Scientist: How does a small helical binder cover a surface where greasy side chains lie among charges and exposed backbone, paying for the water it strips from each polar group? The target is an ACT domain-containing protein from a Candidatus Woesearchaeota archaeon.

Its sequence is MTSTKQLEMFVRLVMPDNIALTAKHTLLKMGFKLADLRREDYFRFEADAKNTEELKNLLAKTDVLANANKHKVSFDLERDGTKILVTEIDNTSQGLLHTLRERLGFAQIHAASNGTLWTFIGCTEEDAVKMTKELLINEHYQEFKVLQ

The starting minibinder, of 94 residues, is QEEEAKELRKIAKKMDKKIVNIAKKLPRMEEEELEGGDDDDDFDELEDFKEKLMQIIFRLKAAKREFKEGKYDLEELKKILKELEELVEEIEEQ

Computed backbone of the complex, before any changes:
Amino acid sequence: MTSTKQLEMFVRLVMPDNIALTAKHTLLKMGFKLADLRREDYFRFEADAKNTEELKNLLAKTDVLANANKHKVSFDLERDGTKILVTEIDNTSQGLLHTLRERLGFAQIHAASNGTLWTFIGCTEEDAVKMTKELLINEHYQEFKVLQ
Amino acid sequence: QEEEAKELRKIAKKMDKKIVNIAKKLPRMEEEELEGGDDDDDFDELEDFKEKLMQIIFRLKAAKREFKEGKYDLEELKKILKELEELVEEIEEQ
């Protein structure tokens, strides 16, 4: 049975995230109200697998995606707050996919993409979108969407 | 006041241009790190570069907003520009 699964991978710092802290403080200084702001590396994969658990374990140990000494890896989207995914407009992710398939042996992975996931706590989705437009993207080369 | 405002606009435009140019190079830099093997020092340097760049971008956006509100600080904008220029020089040395 051929089964293509979609897998999301979230990578965050175990130490305080200075980029997220600076962004939060900047947004507060701009007059927005926000209880917390988190940042994660986001990956999405499409893979041929009946059971993704072995694939998850292998991906979590892959140094290209995460450094075990610096990062915490999850494969489940947390349901708190508003999730805003920022991606580059011309991001091909072809280098990532090629490295995973050809160099690291992930023959089962057929598509890969990446971005930055921002989690807004203590505000409305409308405010999170406004804050993203005001600070977190450069419209010349980045776009965003609300993840659900 | 008028002369200061003109200098501020010139500096901000120069910074925007530099940021866009860096952003266009980032995908290639990331691909080269992936292809160049698993050197932890090179990977950490790229992550440090991205962190510095994002902090500069955030400060610039906050400064531009203060400028629209008539609360501008030319010295802060010049400092941000200097930091951006230093960051660009670091990447060009590689």
């Amino acid at each position: 049975m051929t089964s293509t699964k979609q897998l999301e991978m979230f990578v965050r710092l175990v130490m305080p995230d200075n980029i997220a802290l600076t962004a939060k403080h900047t947004l507060l200084k701009m007059g927005f109200k926000l209880a917390d702001l988190r940042r994660e590396d986001y990956f999405r994969f499409e893979a041929d697998a009946k059971n993704t658990e072995e694939l998850k374990n292998l991906l979590a140990k892959t140094d290209v995606l995460a450094n075990a000494n610096k990062h915490k890896v999850s494969f489940d989207l947390e349901r708190d707050g508003t999730k805003i995914l920022v991606t580059e407009i011309d991001n091909t992710s072809q280098g990532l996919l090629h490295t995973l398939r050809e160099r690291l042996g992930f023959a089962q992975i057929h598509a890969a993409s990446n971005g930055t996931l921002w989690t807004f706590i203590g505000c409305t989705e409308e405010d999170a979108v406004k804050m993203t437009k005001e600070l977190l993207i450069n419209e010349h080369y980045q776009e965003f969407k609300v993840l659900q | 006041q008028e002369e200061e405002a003109k200098e501020l606009r010139k500096i901000a435009k120069k910074m925007d241009k530099k940021i866009v140019n860096i952003a266009k190079k980032l995908p290639r830099m990331e691909e080269e790190e992936l292809e160049g093997g698993d050197d932890d020092d090179d990977f950490d340097e790229l992550e440090d570069f991205k962190e510095k760049l994002m902090q500069i971008i955030f400060r610039l956006k906050a400064a531009k907003r203060e400028f629209k509100e008539g609360k501008y600080d030319l010295e802060e904008l010049k400092k941000i520009l200097k930091e951006l220029e230093e960051l660009v020089e670091e990447i060009e040395e590689q």

Colleague: It has to match nonpolar surfaces and offer hydrogen bonds to the polar groups it buries. Every structure and binding outcome here is a computed prediction, and none is measured.

Scientist: The starting design is our reference until something beats it. What does the replacement K24R do?

Colleague: Binder K24, in helix 1, has no lasting target contact. The replacement is predicted to leave binding about the same. R24 only grazes target D90 and H140, probably too lightly to matter.

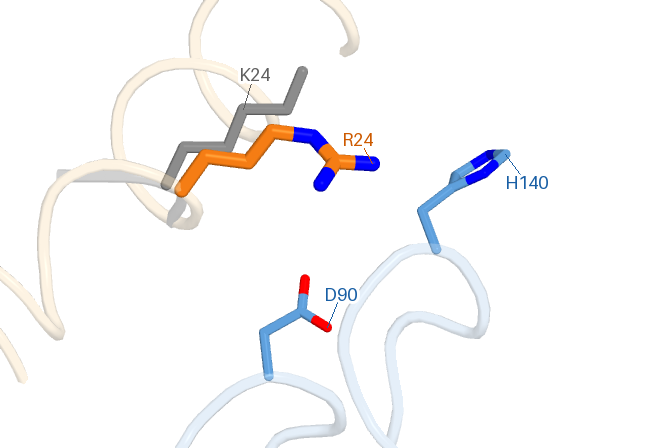
Binder K24R near target D90 and H140, with the old side chain gray, the new one orange and target residues blue. These views use one predicted model apiece and draw its polar contacts as dashes; the description keeps to bonds found in a majority of the models.

Scientist: And D38S, in the loop between the helices?

Colleague: Binder D38 also lacks a steady partner, and no real change is expected. S38 brushes target R103, while binder E51 loses its hydrogen bond to target N18, which suggests that bond is dispensable.

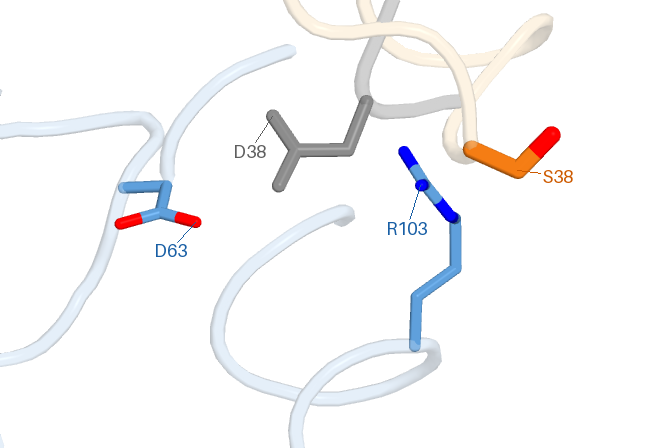
Binder D38S with target D63 and R103.

Scientist: What about E51P?

Colleague: Besides bonding to target N18, binder E51 in helix 2 rests against target I19. The variant is predicted to bind far worse, and cannot be placed reliably on the target. Proline lacks the amide hydrogen a helix needs, so it probably distorts this one.

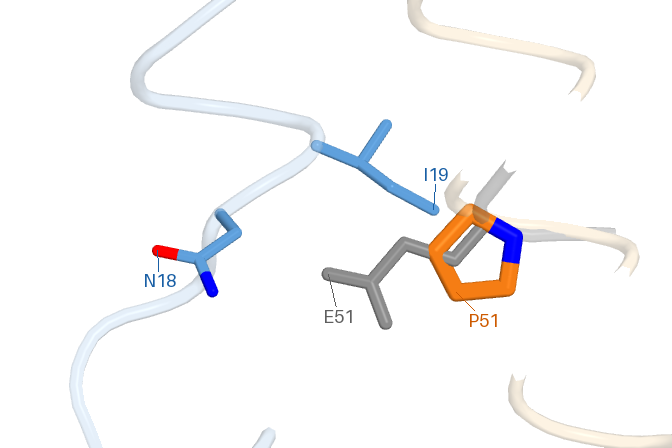
Binder E51P with target N18 and I19.

Scientist: What happens with D44E and M54L together?

Colleague: In helix 2, binder D44 forms a salt bridge with target K70, and M54 lies against target I19. Predicted binding holds level, so the reference stays. E44 keeps the bridge. L54 hardly reaches target I19, but binder Q55 now meets it, perhaps compensating. Binder E51 again loses its hydrogen bond.

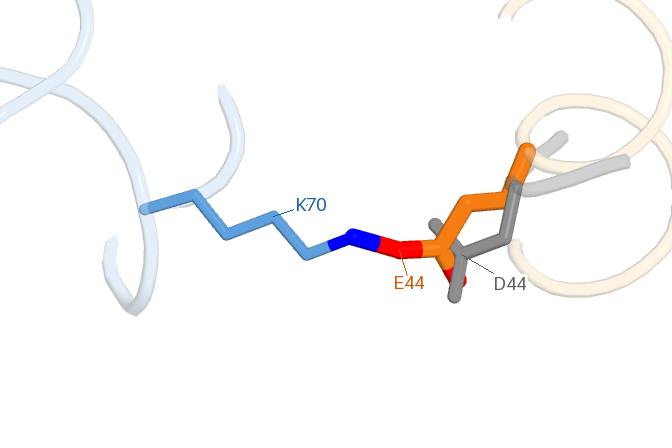
Binder D44E with target K70.

Scientist: And A62Y, further along helix 2?

Colleague: Binder A62 only skims target T26 and M30. This replacement is predicted to stabilize the complex, and it enters the reference. Y62 lies against T26, K29 and M30 on a target helix, so the ring probably covers surface that a methyl group cannot reach.

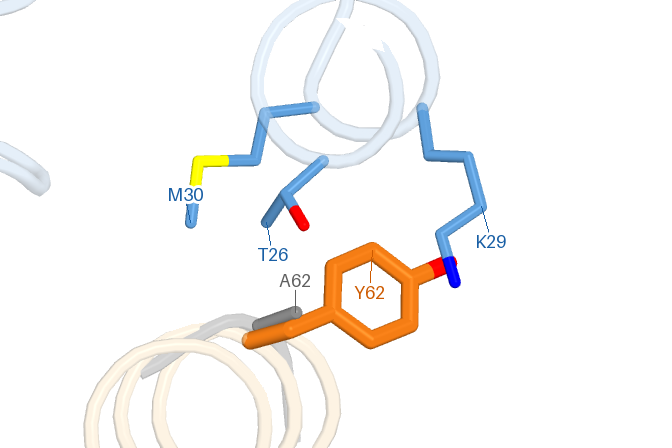
Binder A62Y with target T26, K29 and M30.

Scientist: How does K24R fare on this new reference?

Colleague: Binder K24 still has no regular partner, and the replacement is expected to be neutral. R24 finds none either, so it is not kept.

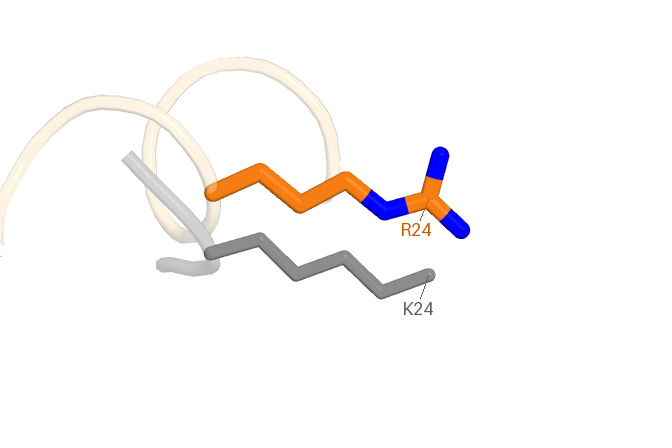
Binder K24R, with no target residue near enough to draw.

Scientist: What about L34E, Y62L and R65F?

Colleague: Binder L34, in helix 1, contacts target V64 and T99 and makes a backbone hydrogen bond to R103. Binder Y62 covers its helical patch, while R65 touches target M30, bonds to its backbone and pairs with E134. The trio is predicted to bind about as well as the reference. E34 keeps only faint contacts, L62 covers the same patch, and F65 lies against target M30 and E134. Nonpolar contact may suffice at 62, although gains and losses could be cancelling.

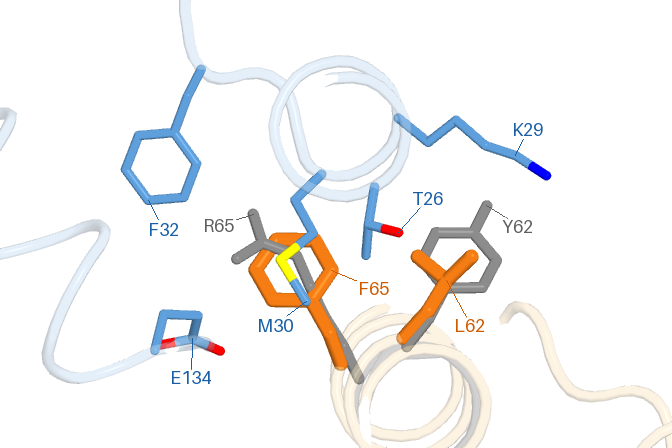
Binder Y62L and R65F with target T26, K29, M30, F32 and E134.

Scientist: And L34E with F43S and I56L?

Colleague: Binder L34 has those same contacts, while F43 and I56 in helix 2 have no steady ones. Little change is predicted. E34 still meets target V64, S43 grazes target K70, and L56 stays unengaged. Leucine seems not to be essential at 34.

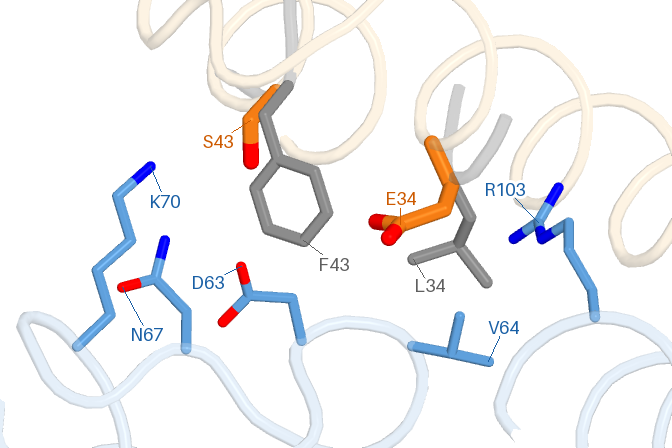
Binder L34E and F43S near target V64, K70 and R103, with the old binder laid onto the new pose.

Scientist: What do K61H and Y62E do?

Colleague: Binder K61 leans on target L135 and bonds to the backbone of I137, while Y62 covers target T26, K29 and M30. The pair is expected to hurt greatly. No trustworthy bound arrangement emerges, so contacts cannot explain it. Trading the ring for a carboxylate is a plausible cause, but this trial does not isolate it.

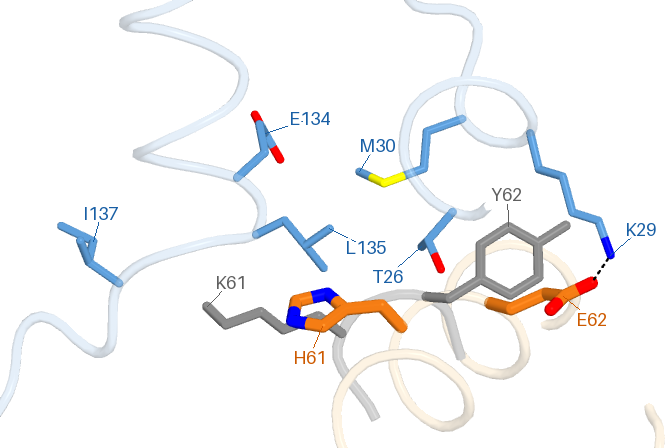
Binder K61H and Y62E with target T26, K29, M30, L135 and I137.

Scientist: Suppose K61H comes with G37W and Q55N.

Colleague: Binder G37 is an unengaged loop residue, Q55 touches and hydrogen-bonds to target T22, and K61 is as before. Predicted binding is essentially unchanged. W37 finds no partner and N55 scarcely reaches T22. H61 keeps target L135 and bonds to the backbone of E134, while binder F43 gains target L13 and H71. Histidine thus looks tolerable, casting more suspicion on Y62E in the previous trial.

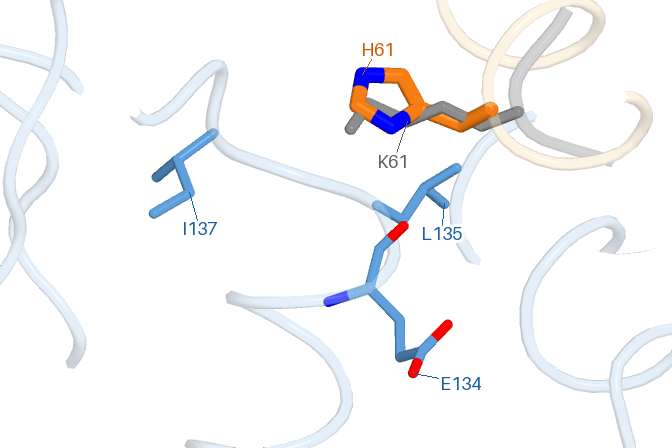
Binder K61H with target E134, L135 and I137.

Scientist: What about Q55Y with Y62D?

Colleague: Binder Q55 starts on target T22, and Y62 on its patch. This design is predicted to bind more weakly. Y55 touches T22 without the hydrogen bond, and binder F58 loses T22. D62 keeps target T26 and forms a salt bridge with K29, but gives up M30. Like charges also approach, including binder D40 and target D63. An exposed salt bridge may be poor payment for lost nonpolar contact.

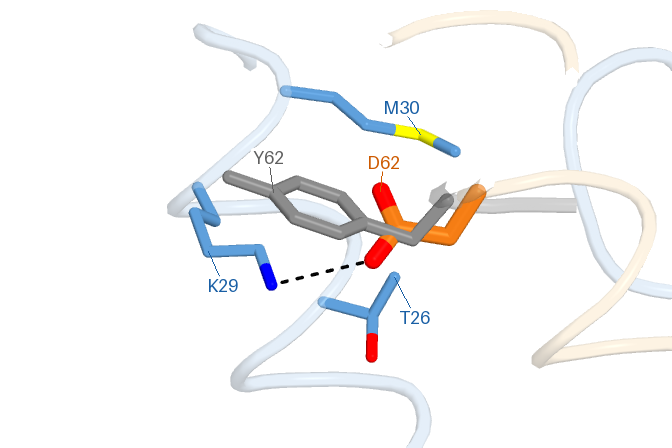
Binder Y62D with target T26, K29 and M30.

Scientist: And D38S on the current reference?

Colleague: Binder D38 remains without a stable contact. The replacement is expected neither to help nor to hurt, probably because S38 has none either.

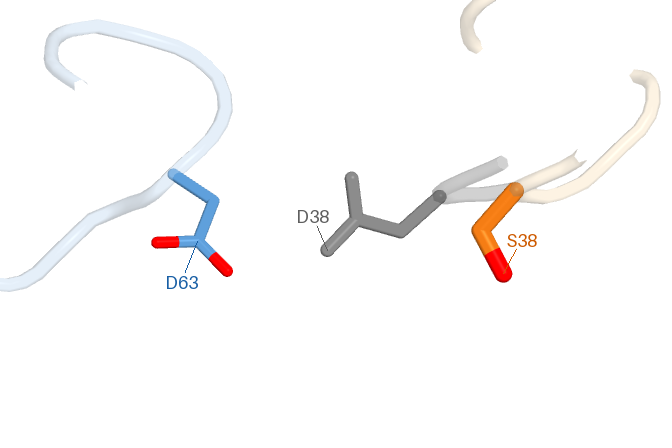
Binder D38S with target D63.

Scientist: How about F43L and F58Y?

Colleague: Binder F43 has no consistent partner, whereas F58 nestles among target I19, T22, A23 and L135. The variant is predicted to bind much like the reference. L43 stays free, and Y58 keeps those neighbours and adds target L136. This largely nonpolar site apparently accepts either ring.

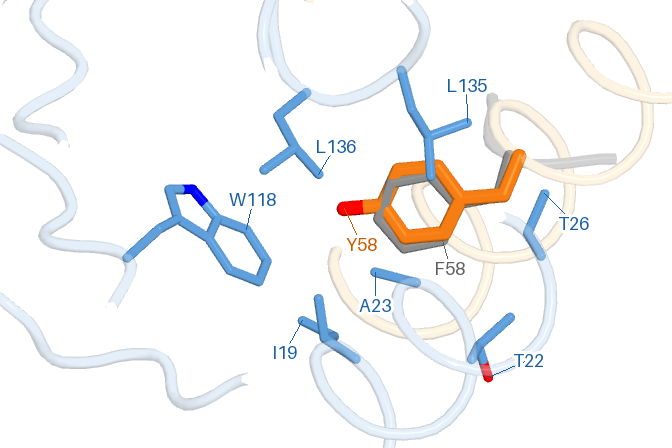
Binder F58Y with target I19, T22, A23, L135 and L136.

Scientist: What of I19K and A23S in the binder's helix 1?

Colleague: Binder I19 lightly touches target N138, and binder A23 sits against target Y141. Together the replacements are predicted to destabilize the complex. Neither new residue holds a target contact, although binder F43 gains target H71. Both may favor water over this surface, but their effects cannot be separated.

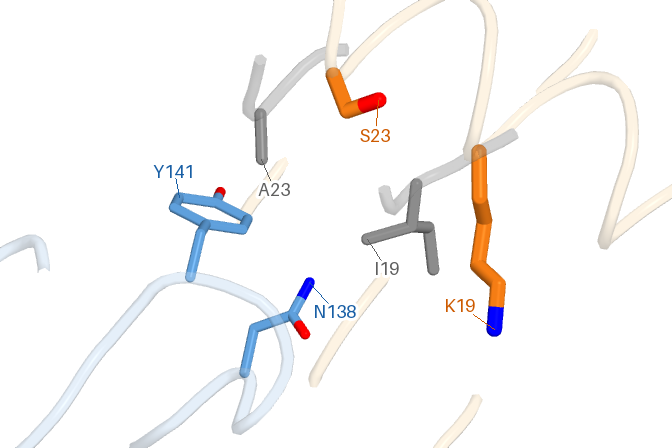
Binder I19K and A23S with target N138 and Y141.

Scientist: And L34H, E35V and K61E?

Colleague: Binder L34 engages target V64, T99 and R103, E35 skims R103, and K61 holds target L135 and the I137 backbone. The combination is expected to hurt. H34 contacts target V64 and D63, bonding to the latter's backbone, V35 meets target R103, and binder E31 bonds to the backbone of target L96. E61 keeps L135 but loses its hydrogen bond. Glutamate cannot donate to a backbone carbonyl, which may outweigh those gains.

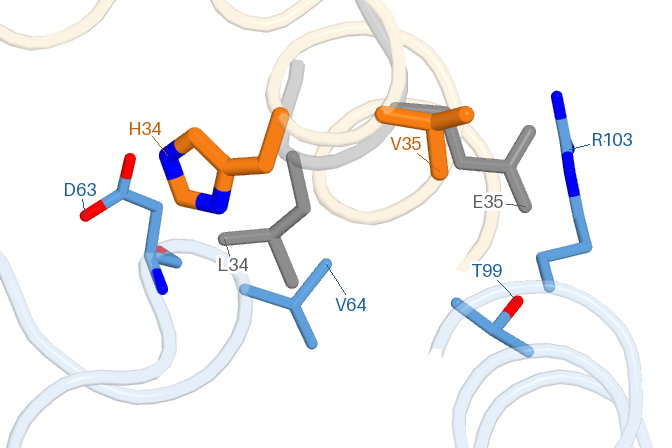
Binder L34H and E35V near target D63, V64, T99 and R103, with the old binder laid onto the new pose.

Scientist: What happens when K24R accompanies K61N?

Colleague: Binder K24 is unengaged, and K61 has its contacts with target L135 and I137. The pair is predicted to bind more tightly, and both join A62Y in the reference. R24 still lacks a partner, while N61 touches L135 and bonds to the backbones of L135 and I137. The pose shifts: binder D16 meets target H140, binder I19 meets target N138 and Y141, and binder F58 leaves target T22. Since K24R alone is neutral, asparagine is the likelier cause, its short amide able both to donate and to accept hydrogen bonds.

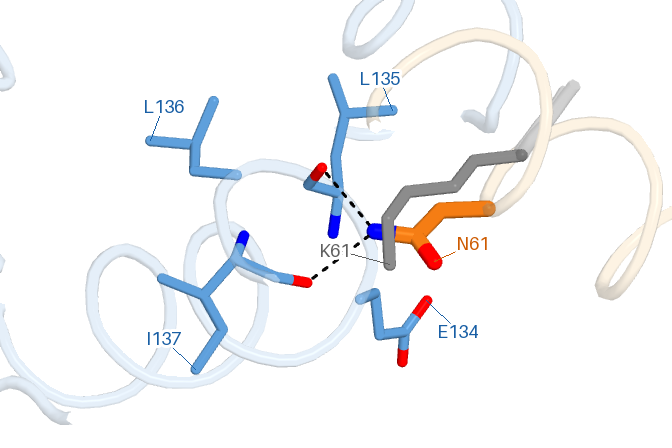
Binder K61N with target E134, L135, L136 and I137.

Scientist: What about R28K, I57N and R65Y?

Colleague: Binder R28, in helix 1, has no steady contact. Binder I57 lies against target I137, N138 and Y141, and R65 holds target M30 and E134. Predicted binding hardly moves, so none is kept. K28 stays free, N57 hydrogen-bonds to N138 and Y141, and Y65 keeps M30 and its backbone bond but loses the salt bridge. The new bonds may offset the losses.

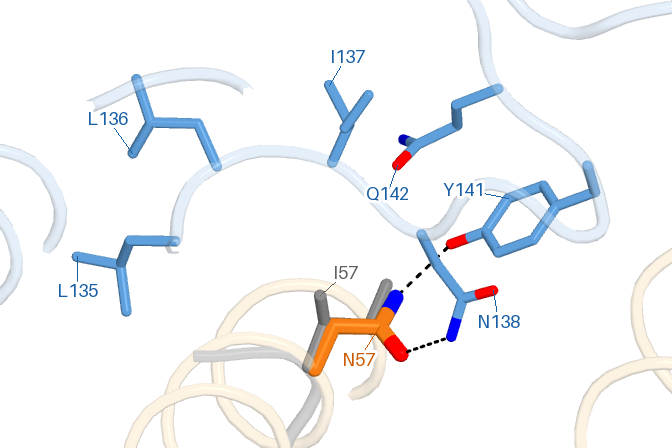
Binder I57N with target I137, N138 and Y141.

Scientist: And I19H, P27T and I57W?

Colleague: Binder I19 rests on target N138 and Y141, P27 in helix 1 has no regular partner, and I57 contacts that same target loop. This design is predicted to bind better and becomes the reference. H19 bonds to N138 while keeping Y141, and T27 touches and bonds to target E88. W57 lies against target I137 and N138 and bonds to the backbones of L135 and I137. Binder V20 and R24 gain target Y141, and R24 bonds to the backbone of target I89, though binder D16, F43 and F58 lose target H140, V64 and W118, respectively. Rings that also hydrogen-bond plausibly suit this loop, and removing proline may regularize the helix, but no replacement earns individual credit.

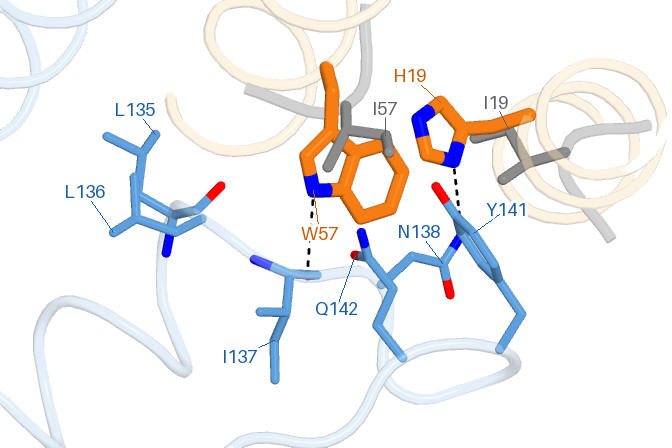
Binder I57W and I19H with target L135, I137, N138 and Y141.

Scientist: Which design comes out best overall?

Colleague: That one, carrying I19H, K24R, P27T, I57W, K61N and A62Y. It is predicted to bind far better than the start, with a confidently modelled interface.

Its sequence is QEEEAKELRKIAKKMDKKHVNIARKLTRMEEEELEGGDDDDDFDELEDFKEKLMQIWFRLNYAKREFKEGKYDLEELKKILKELEELVEEIEEQ

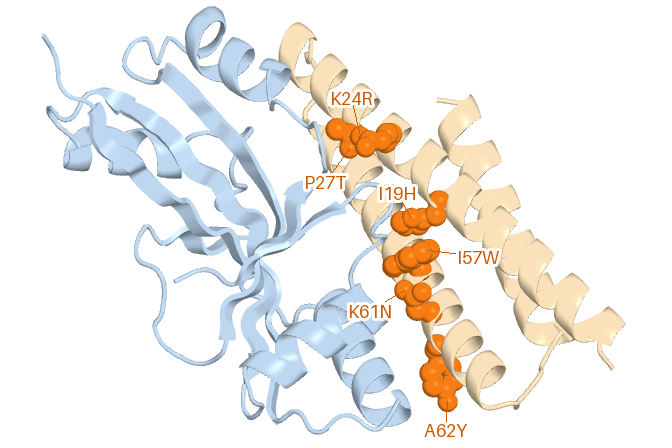
The final complex, with the target pale blue, the binder pale orange and side chains that differ from the start as orange spheres.

Scientist: So what does this target want from a binder?

Colleague: On helix 2, the predictions favor an aromatic ring at 58 among target I19, A23, L135 and L136, and tyrosine, or perhaps leucine, at 62 over target T26, K29 and M30. The target backbone around L135 and I137 appears to want hydrogen-bond donors, such as binder N61 and W57. On helix 1, they favor small nonpolar residues at 20 and 23 against target Y141, with H19 and T27, supported only alongside W57, bonding to target N138 and E88. Salt bridges from binder 44, 51 and 65 reach target K70, R39 and E134, though the last looks replaceable, and loop replacements offer little.

The predictions argue against proline at 51 and, on the evidence of combined replacements, against acidic residues at 61 or 62 and lysine at 19 paired with serine at 23.